Side-chain replacements in a minibinder against a bacterial DUF86 protein

The target is a bacterial DUF86 domain-containing protein.

Target sequence: MLRDAESLIDIYDSAQLILSYCEDLDRDALRDNVEKQDAILRRIIIIGEATKRLSPAFRTKNNQIPWREIAGMRDMVVHEYDNVNLQEVWKVVTEDLPQLLRNIEPLLPSKPD

Starting binder sequence: DDFLSSPEKRERKKELFKEMRKLLKQLPKKPFEKTYNSAVYFYEEAKNDPNATVEELEELVEFLKRLIERQKQ

In silico complex, binder last:
């Protein structure tokens, strides 16, 4: 319970941070900003590791979420020797992470109103 | 396993809740409002659980410490 909640929080917070890093950027601006590329990659790694820490029971109960693809995002965005695939990074930032946030937000523990 | 007497367990639990409140004050609400709300939720569940063990409360303290550390990184 607590371990799955912590992993969900890490996923949620890291995804929100990536979106904030990319606020008001276009693709060309991201290409020219190595610091932001590195920060995004760090957060993608955190998301992947947190996804792998989720219990099998939790992932099975929430199998509408593509846990395997989420855990593998780092491999999709990085080629050999840390060469960044900007097309994949841009897709992750503009498409995959917003969808991930919508899917996991209802799963976060919170007080009922 | 438990080397603490019942009064010692009661005092240890009080210390752990006091430490949790201190750690909650260190969690920023922005931009991590949902994380803060989740941390408060776990604290309140433990506070309202008469069967919460010292070990469970210690785990929650360590969880809060990890959240704080991760948000600073």
């Amino acid at each position: 319970m607590l371990r799955d909640a912590e992993s969900l929080i890490d996923i949620y917070d890291s995804a929100q941070l990536i979106l904030s890093y990319c606020e008001d950027l276009d693709r060309d601006a991201l290409r020219d900003n190595v610091e932001k590329q590195d920060a995004i990659l760090r957060r993608i790694i955190i998301i992947g590791e947190a996804t792998k820490r989720l219990s099998p029971a939790f992932r099975t109960k929430n199998n509408q979420i593509p846990w395997r693809e989420i855990a593998g995002m780092r491999d999709m965005v990085v080629h050999e020797y840390d060469n960044v695939n900007l097309q994949e990074v841009w897709k992750v930032v503009t498409e995959d992470l917003p969808q991930l946030l919508r899917n996991i937000e209802p799963l976060l523990p919170s007080k009922p109103d | 396993d438990d080397f603490l007497s019942s009064p010692e367990k009661r005092e240890r639990k009080k210390e752990l809740f006091k430490e949790m409140r201190k750690l909650l004050k260190q969690l920023p609400k922005k931009p991590f409002e949902k994380t803060y709300n989740s941390a408060v939720y776990f604290y309140e569940e433990a506070k309202n659980d008469p069967n919460a063990t010292v070990e469970e409360l210690e785990e929650l303290v360590e969880f809060l410490k990890r959240l704080i550390e991760r948000q600073k990184q």

All structures and effects described here are computed predictions, and none is confirmed by experiment.

Step 1. Ser38, in the binder's second helix, rests on the target's Pro109 and hydrogen-bonds to its backbone. What does the replacement S38T do to the starting design?

Result: The modelled interaction gets stronger. Thr38 keeps both contacts and also reaches target Ile9, while binder Phe42 picks up target Met1. The added methyl group probably extends the nonpolar packing without giving up the hydroxyl. This design becomes the parent, the best so far and the basis for the next replacement.

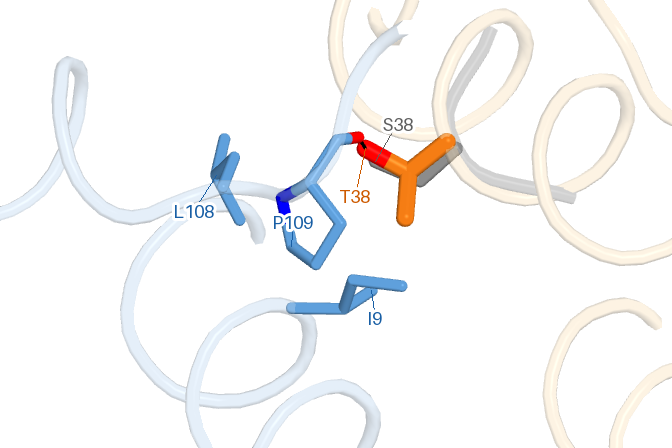
S38T, with the old side chain in gray, the new one in orange, and target Ile9, Leu108 and Pro109 in blue. These views use one predicted model apiece and draw its polar contacts as dashes; only those that persist from model to model count as bonds in the text.

Step 2. Binder Tyr41 lies along the target loop formed by Pro109, Ser110 and Lys111. What happens when Y41F removes its hydroxyl?

Result: The predicted effect is neutral, and the parent keeps tyrosine. Phe41 still meets target Pro109 and Lys111 but leaves Ser110, which suggests that the ring does most of the work.

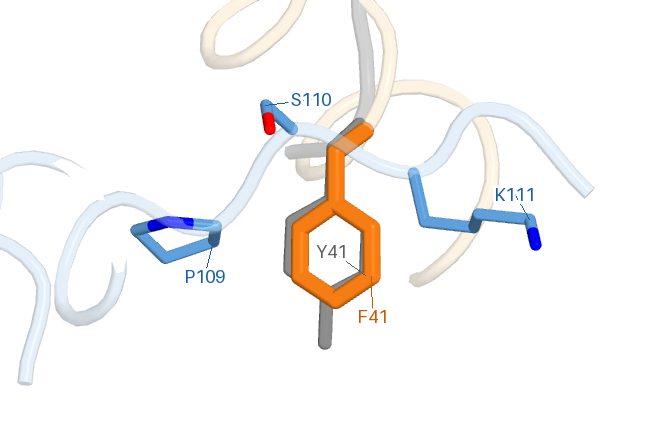
Y41F beside target Pro109, Ser110 and Lys111.

Step 3. Phe63, in the binder's third helix, sits against target Leu2, Glu6 and Ile9. How does F63A, which trims it to a methyl group, compare with the parent?

Result: It gives a predicted loss and is dropped. The variant cannot be placed reliably on the target, so its contacts are unknown. Alanine is probably too small to cover the nonpolar surface around target Leu2.

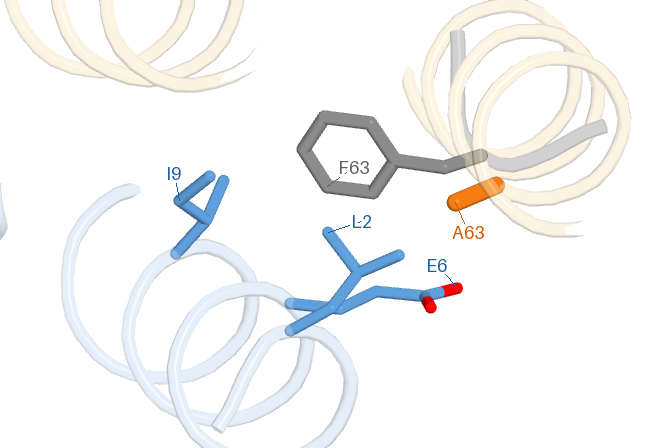
F63A with target Leu2, Glu6 and Ile9.

Step 4. Y41L puts a branched aliphatic side chain where binder Tyr41 meets target Pro109, Ser110 and Lys111. What follows?

Result: The modelled interaction gets weaker, so Tyr41 stays. No dependable binding arrangement emerges. Since phenylalanine is tolerated and leucine is not, this loop seems to favor a flat aromatic ring, a common partner for proline.

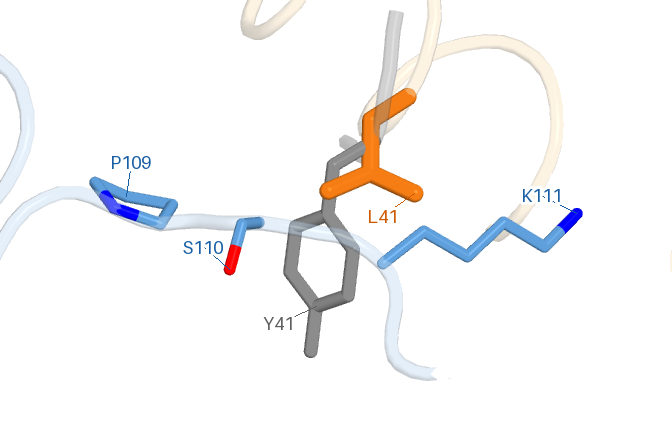
Y41L with target Pro109, Ser110 and Lys111.

Step 5. Binder Phe63 touches the acidic Glu6 of the target as well as Leu2 and Ile9. What is the effect of bringing in a positive charge with F63R?

Result: A large predicted loss leaves the parent unchanged. The variant's position on the target is uncertain. A likely explanation is that stripping water from a charged group among nonpolar side chains costs more than any pairing with target Glu6 could repay.

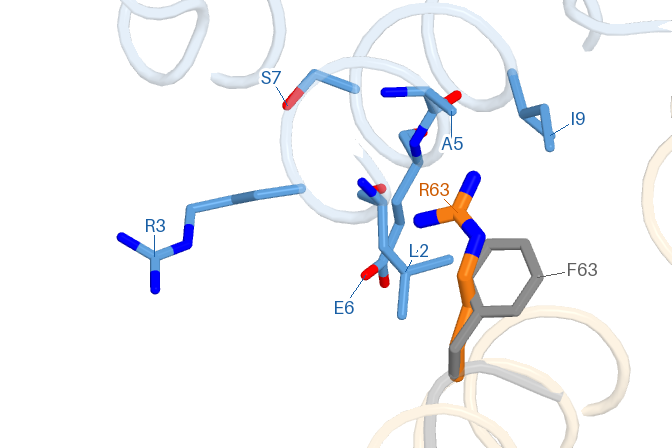
The F63R variant laid onto the parent's pose, with target Leu2, Arg3, Ala5, Glu6, Ser7 and Ile9.

Step 6. Binder Thr35 touches target Ile9 and hydrogen-bonds to Asp13, binder Leu67 also touches Ile9, and binder Gln73 only grazes target Arg43. What do T35N, L67Q and Q73N do together?

Result: The predicted effect is negative, and none is kept. The complex is too uncertain for its contacts to be read. Both T35N and L67Q make a neighbor of target Ile9 more polar, a plausible cause, but this step cannot separate the three replacements.

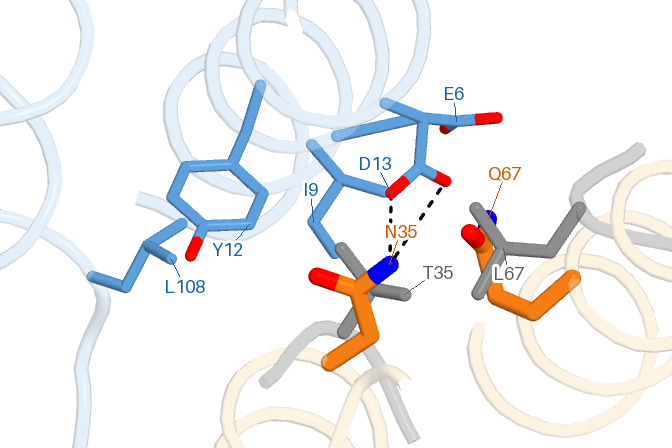
T35N and L67Q with target Glu6, Ile9, Tyr12, Asp13 and Leu108.

Step 7. Binder Arg70 lies against target Asp10 and forms a salt bridge with it. How does the design respond when R70E reverses the charge?

Result: The modelled interaction gets much weaker, and Arg70 is retained. There is no trustworthy structure to inspect, but a glutamate here would be expected to repel target Asp10.

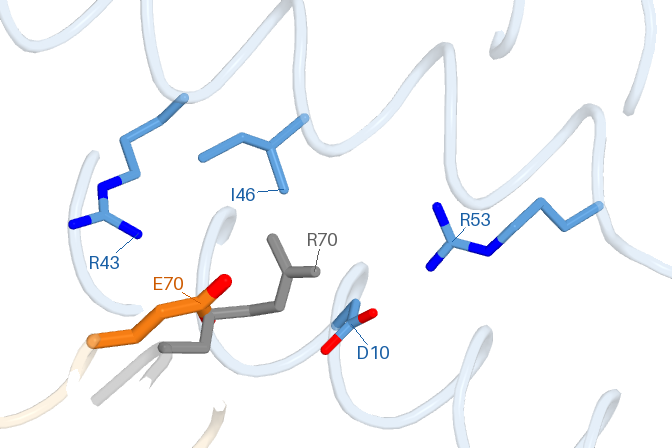
R70E with target Asp10, Arg43, Ile46 and Arg53.

Step 8. One helical turn away, binder Arg66 rests on target Glu6 in another salt bridge. What comes of R66E?

Result: This is a predicted loss, though a smaller one than with R70E, and the parent stands. The binding geometry is again unresolved. An attraction presumably becomes a repulsion, and the two reversals suggest that this acidic face of the target disfavors acidic partners.

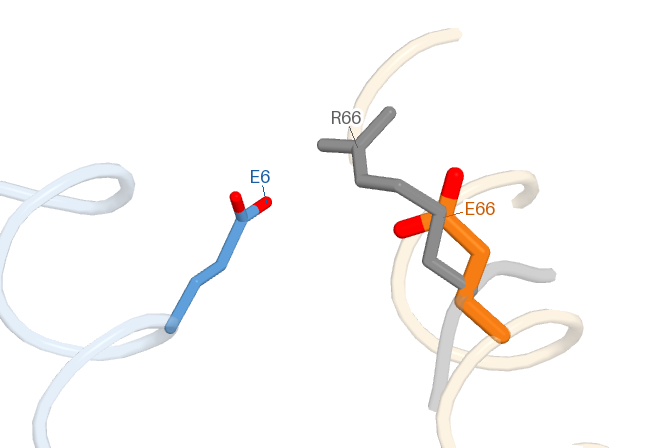
R66E with target Glu6.

Step 9. Binder Leu67 contacts target Ile9. L67I keeps the side chain's size and nonpolar character but moves its branch closer to the backbone. What is the effect?

Result: The predicted gain is large, and Ile67 joins Thr38 in the parent. It still contacts target Ile9, and the differences appear elsewhere. Binder Phe32 reaches target Gln16, Thr35 meets target Tyr12, and Lys34 gains a backbone hydrogen bond with that tyrosine while losing its salt bridge to target Glu105. The new shape may let the binder settle more snugly, although the contact at position 67 alone does not explain the size of the gain.

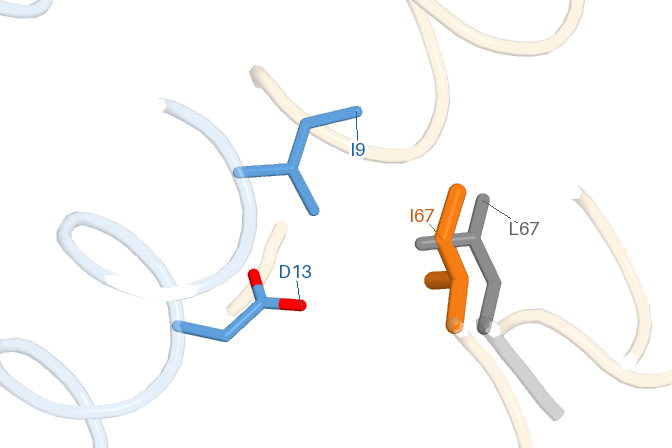
L67I with target Ile9 and Asp13.

Step 10. On the binder, Asn37 brushes target Pro109, Phe42 sits on target Leu2, Ala5 and Pro109, and Phe63 covers target Leu2, Glu6 and Ile9. How does the combination of N37K, F42Y and F63M fare?

Result: The predicted effect is positive, and all three enter the parent. Lys37 only skims target Pro109 and Ser110, Tyr42 keeps the old ring's partners, and Met63 holds target Leu2 and Glu6 but not Ile9. Binder Thr38 also loses Ile9, while binder Lys34 gains a hydrogen bond to the backbone of target Leu108. A small shift toward that loop may help, but no single replacement can take the credit.

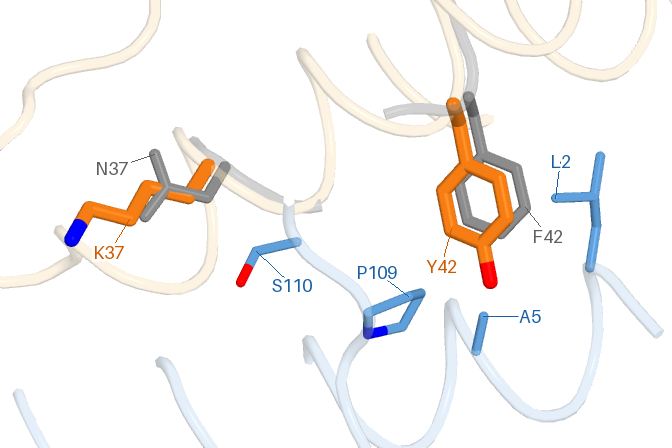
F42Y and N37K with target Leu2, Ala5, Pro109 and Ser110.

Step 11. Gln26, in the binder's first helix, makes no consistent contact with the target. What does a negative charge from Q26E do?

Result: The modelled interaction is essentially unchanged, and the parent keeps Gln26. The glutamate finds no lasting partner either, so the position is probably too far from the interface to matter.

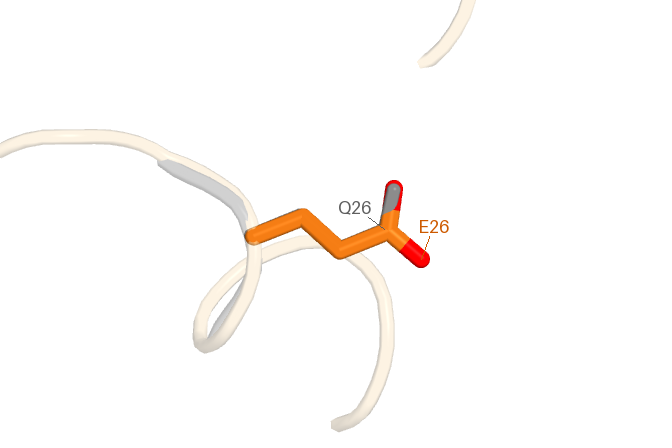
Q26E, with no target residue close enough to be drawn.

Step 12. Binder Thr35 now nestles against target Ile9, Tyr12 and Asp13, with a hydrogen bond to the aspartate. What does T35N do on its own?

Result: The predicted effect is strongly negative, and Thr35 stays. Asn35 still touches target Ile9 and Tyr12, keeps the bond to Asp13 and adds one to the Ile9 backbone, while binder Thr38 regains Ile9. However, binder Pro31 leaves target Gln16, and binder Lys34 loses its backbone-mediated hydrogen bonds with target Tyr12 and Glu105. Threonine's compact branched shape appears to seat this whole segment, and an extra hydrogen bond does not make up for disturbing it.

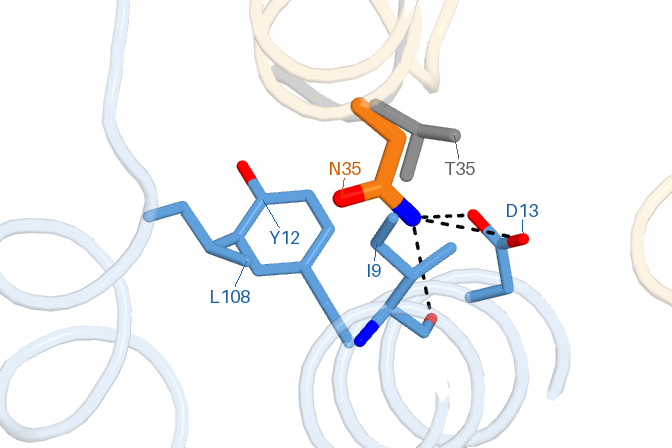
T35N with target Ile9, Tyr12, Asp13 and Leu108.

Step 13. Besides its packing and salt bridge with target Asp10, binder Arg70 now makes a backbone hydrogen bond with target Arg43 and lies near the like-charged Arg53. What happens with the uncharged ring of R70Y?

Result: There is no clear predicted gain or loss, so Arg70 remains. Tyr70 keeps the Asp10 packing and the Arg43 bond, shedding both the salt bridge and the close approach of like charges, which may offset each other. Set beside R70E, this suggests that avoiding a negative charge matters more here than supplying a positive one.

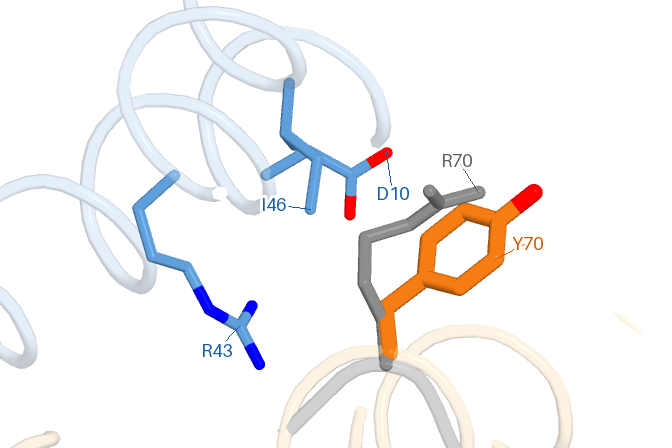
R70Y with target Asp10, Arg43 and Ile46.

Step 14. Phe32, in the loop before the binder's second helix, lies across target Asp13, Gln16 and Leu17. How does F32E change things?

Result: The modelled interaction gets far weaker, and the replacement is discarded. Glu32 keeps only the Gln16 packing and brings its charge close to target Asp13. Binder Pro31 and Lys34 lose the same contacts as with T35N, although binder Thr38 and Leu60 pick up target Ile9 and Leu2, respectively. Charge repulsion and the uncovering of target Leu17 probably both contribute.

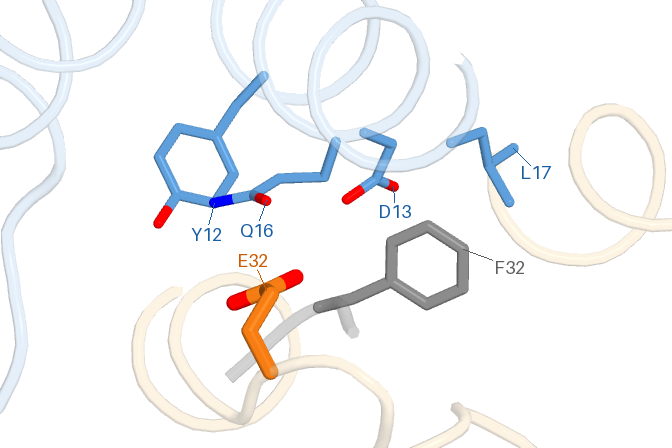
F32E with target Tyr12, Asp13, Gln16 and Leu17.

Step 15. Binder Met63 touches target Leu2 and Glu6. What is the outcome of M63W, which installs a much larger ring system?

Result: It is a predicted loss, and Met63 is kept. Trp63 retains both partners and adds target Ile9, while binder Thr38 also reaches Ile9 and binder Leu60 reaches target Leu2. These added contacts do not explain the loss. Tryptophan may simply be too bulky for a site that accepts methionine or phenylalanine.

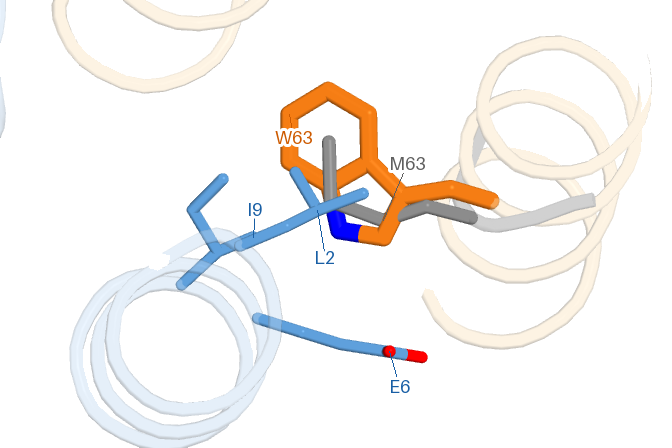
M63W with target Leu2, Glu6 and Ile9.

Step 16. Binder Glu33 lightly touches target Tyr12. Binder Lys34 lies against target Tyr12, Glu105 and Leu108, with backbone-mediated hydrogen bonds to each and another bond to Ser110. Binder Gln71 touches and hydrogen-bonds to target Asp13. What do E33K, K34R and Q71K do as a set?

Result: They bring a large predicted loss, and the parent is unchanged. Lys33 has no stable partner. Arg34 keeps most of the lysine's contacts and forms a salt bridge with target Glu105, but loses the Tyr12 hydrogen bond. Lys71 trades the glutamine's contacts for a salt bridge with target Asp13. Binder Thr35 leaves Tyr12, and binder Thr38 regains target Ile9. A looser fit around Tyr12 may outweigh the new salt bridges, but the blame cannot be assigned to one replacement.

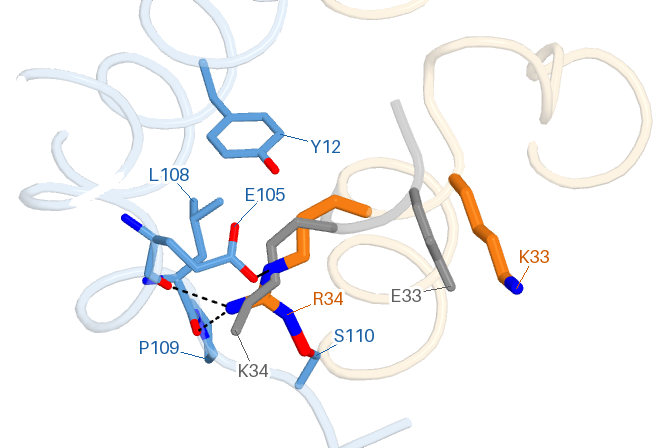
K34R and E33K with target Tyr12, Glu105, Leu108, Pro109 and Ser110.

Step 17. Binder Tyr42 rests on target Leu2, Ala5 and Pro109. What happens when Y42F restores the original phenylalanine?

Result: The predicted effect is neutral, and the parent keeps Tyr42. Phe42 touches the same residues, so the hydroxyl seems dispensable. The gain in step 10 therefore more likely comes from N37K, F63M or both.

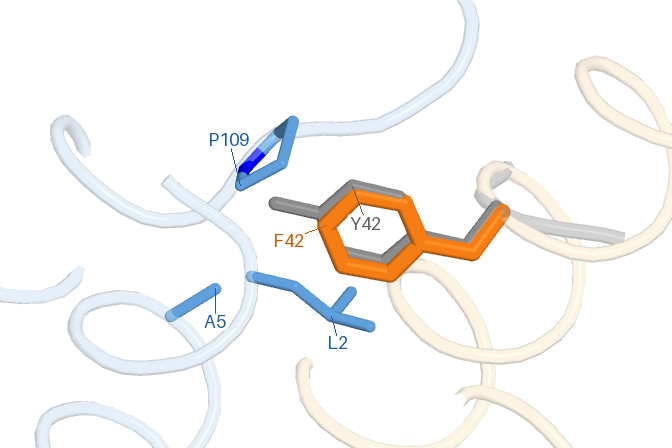
Y42F with target Leu2, Ala5 and Pro109.

The best design overall is the parent from step 10, carrying N37K, S38T, F42Y, F63M and L67I. Its modelled interaction is much stronger than that of the starting design, and its interface is predicted with confidence.

Final binder sequence: DDFLSSPEKRERKKELFKEMRKLLKQLPKKPFEKTYKTAVYYYEEAKNDPNATVEELEELVEMLKRIIERQKQ

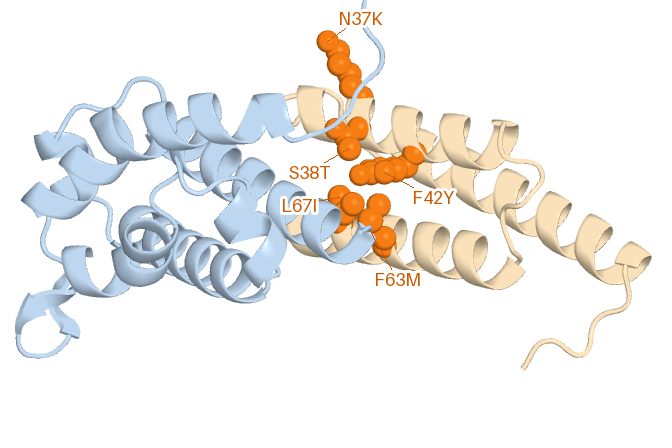
The whole final complex, with the target in pale blue, the binder in pale orange and the side chains that differ from the start as orange spheres.

The predictions favor a binder that closely fits the target's helical surface from Leu2 to Leu17 and the neighboring loop around Pro109. Small branched side chains do well here: isoleucine at binder position 67 against target Ile9, threonine at 35 bonding to target Asp13, and threonine at 38 bonding to the backbone of target Pro109. Aromatic rings suit binder positions 32, 41 and 42, with the hydroxyl optional at the latter two. Position 63 favors a moderately large nonpolar side chain such as methionine or phenylalanine.

Around this core, the favored design has Arg66 facing target Glu6 and Arg70 facing target Asp10, where tyrosine serves about equally well. It also keeps Lys34 by target Tyr12 and Gln71 by target Asp13, though neither is tested alone. The predictions disfavor glutamate at binder positions 32, 66 and 70, asparagine at 35, leucine at 41, and alanine, arginine or tryptophan at 63. On this target, side-chain fit appears to be a better guide than added contacts or salt bridges.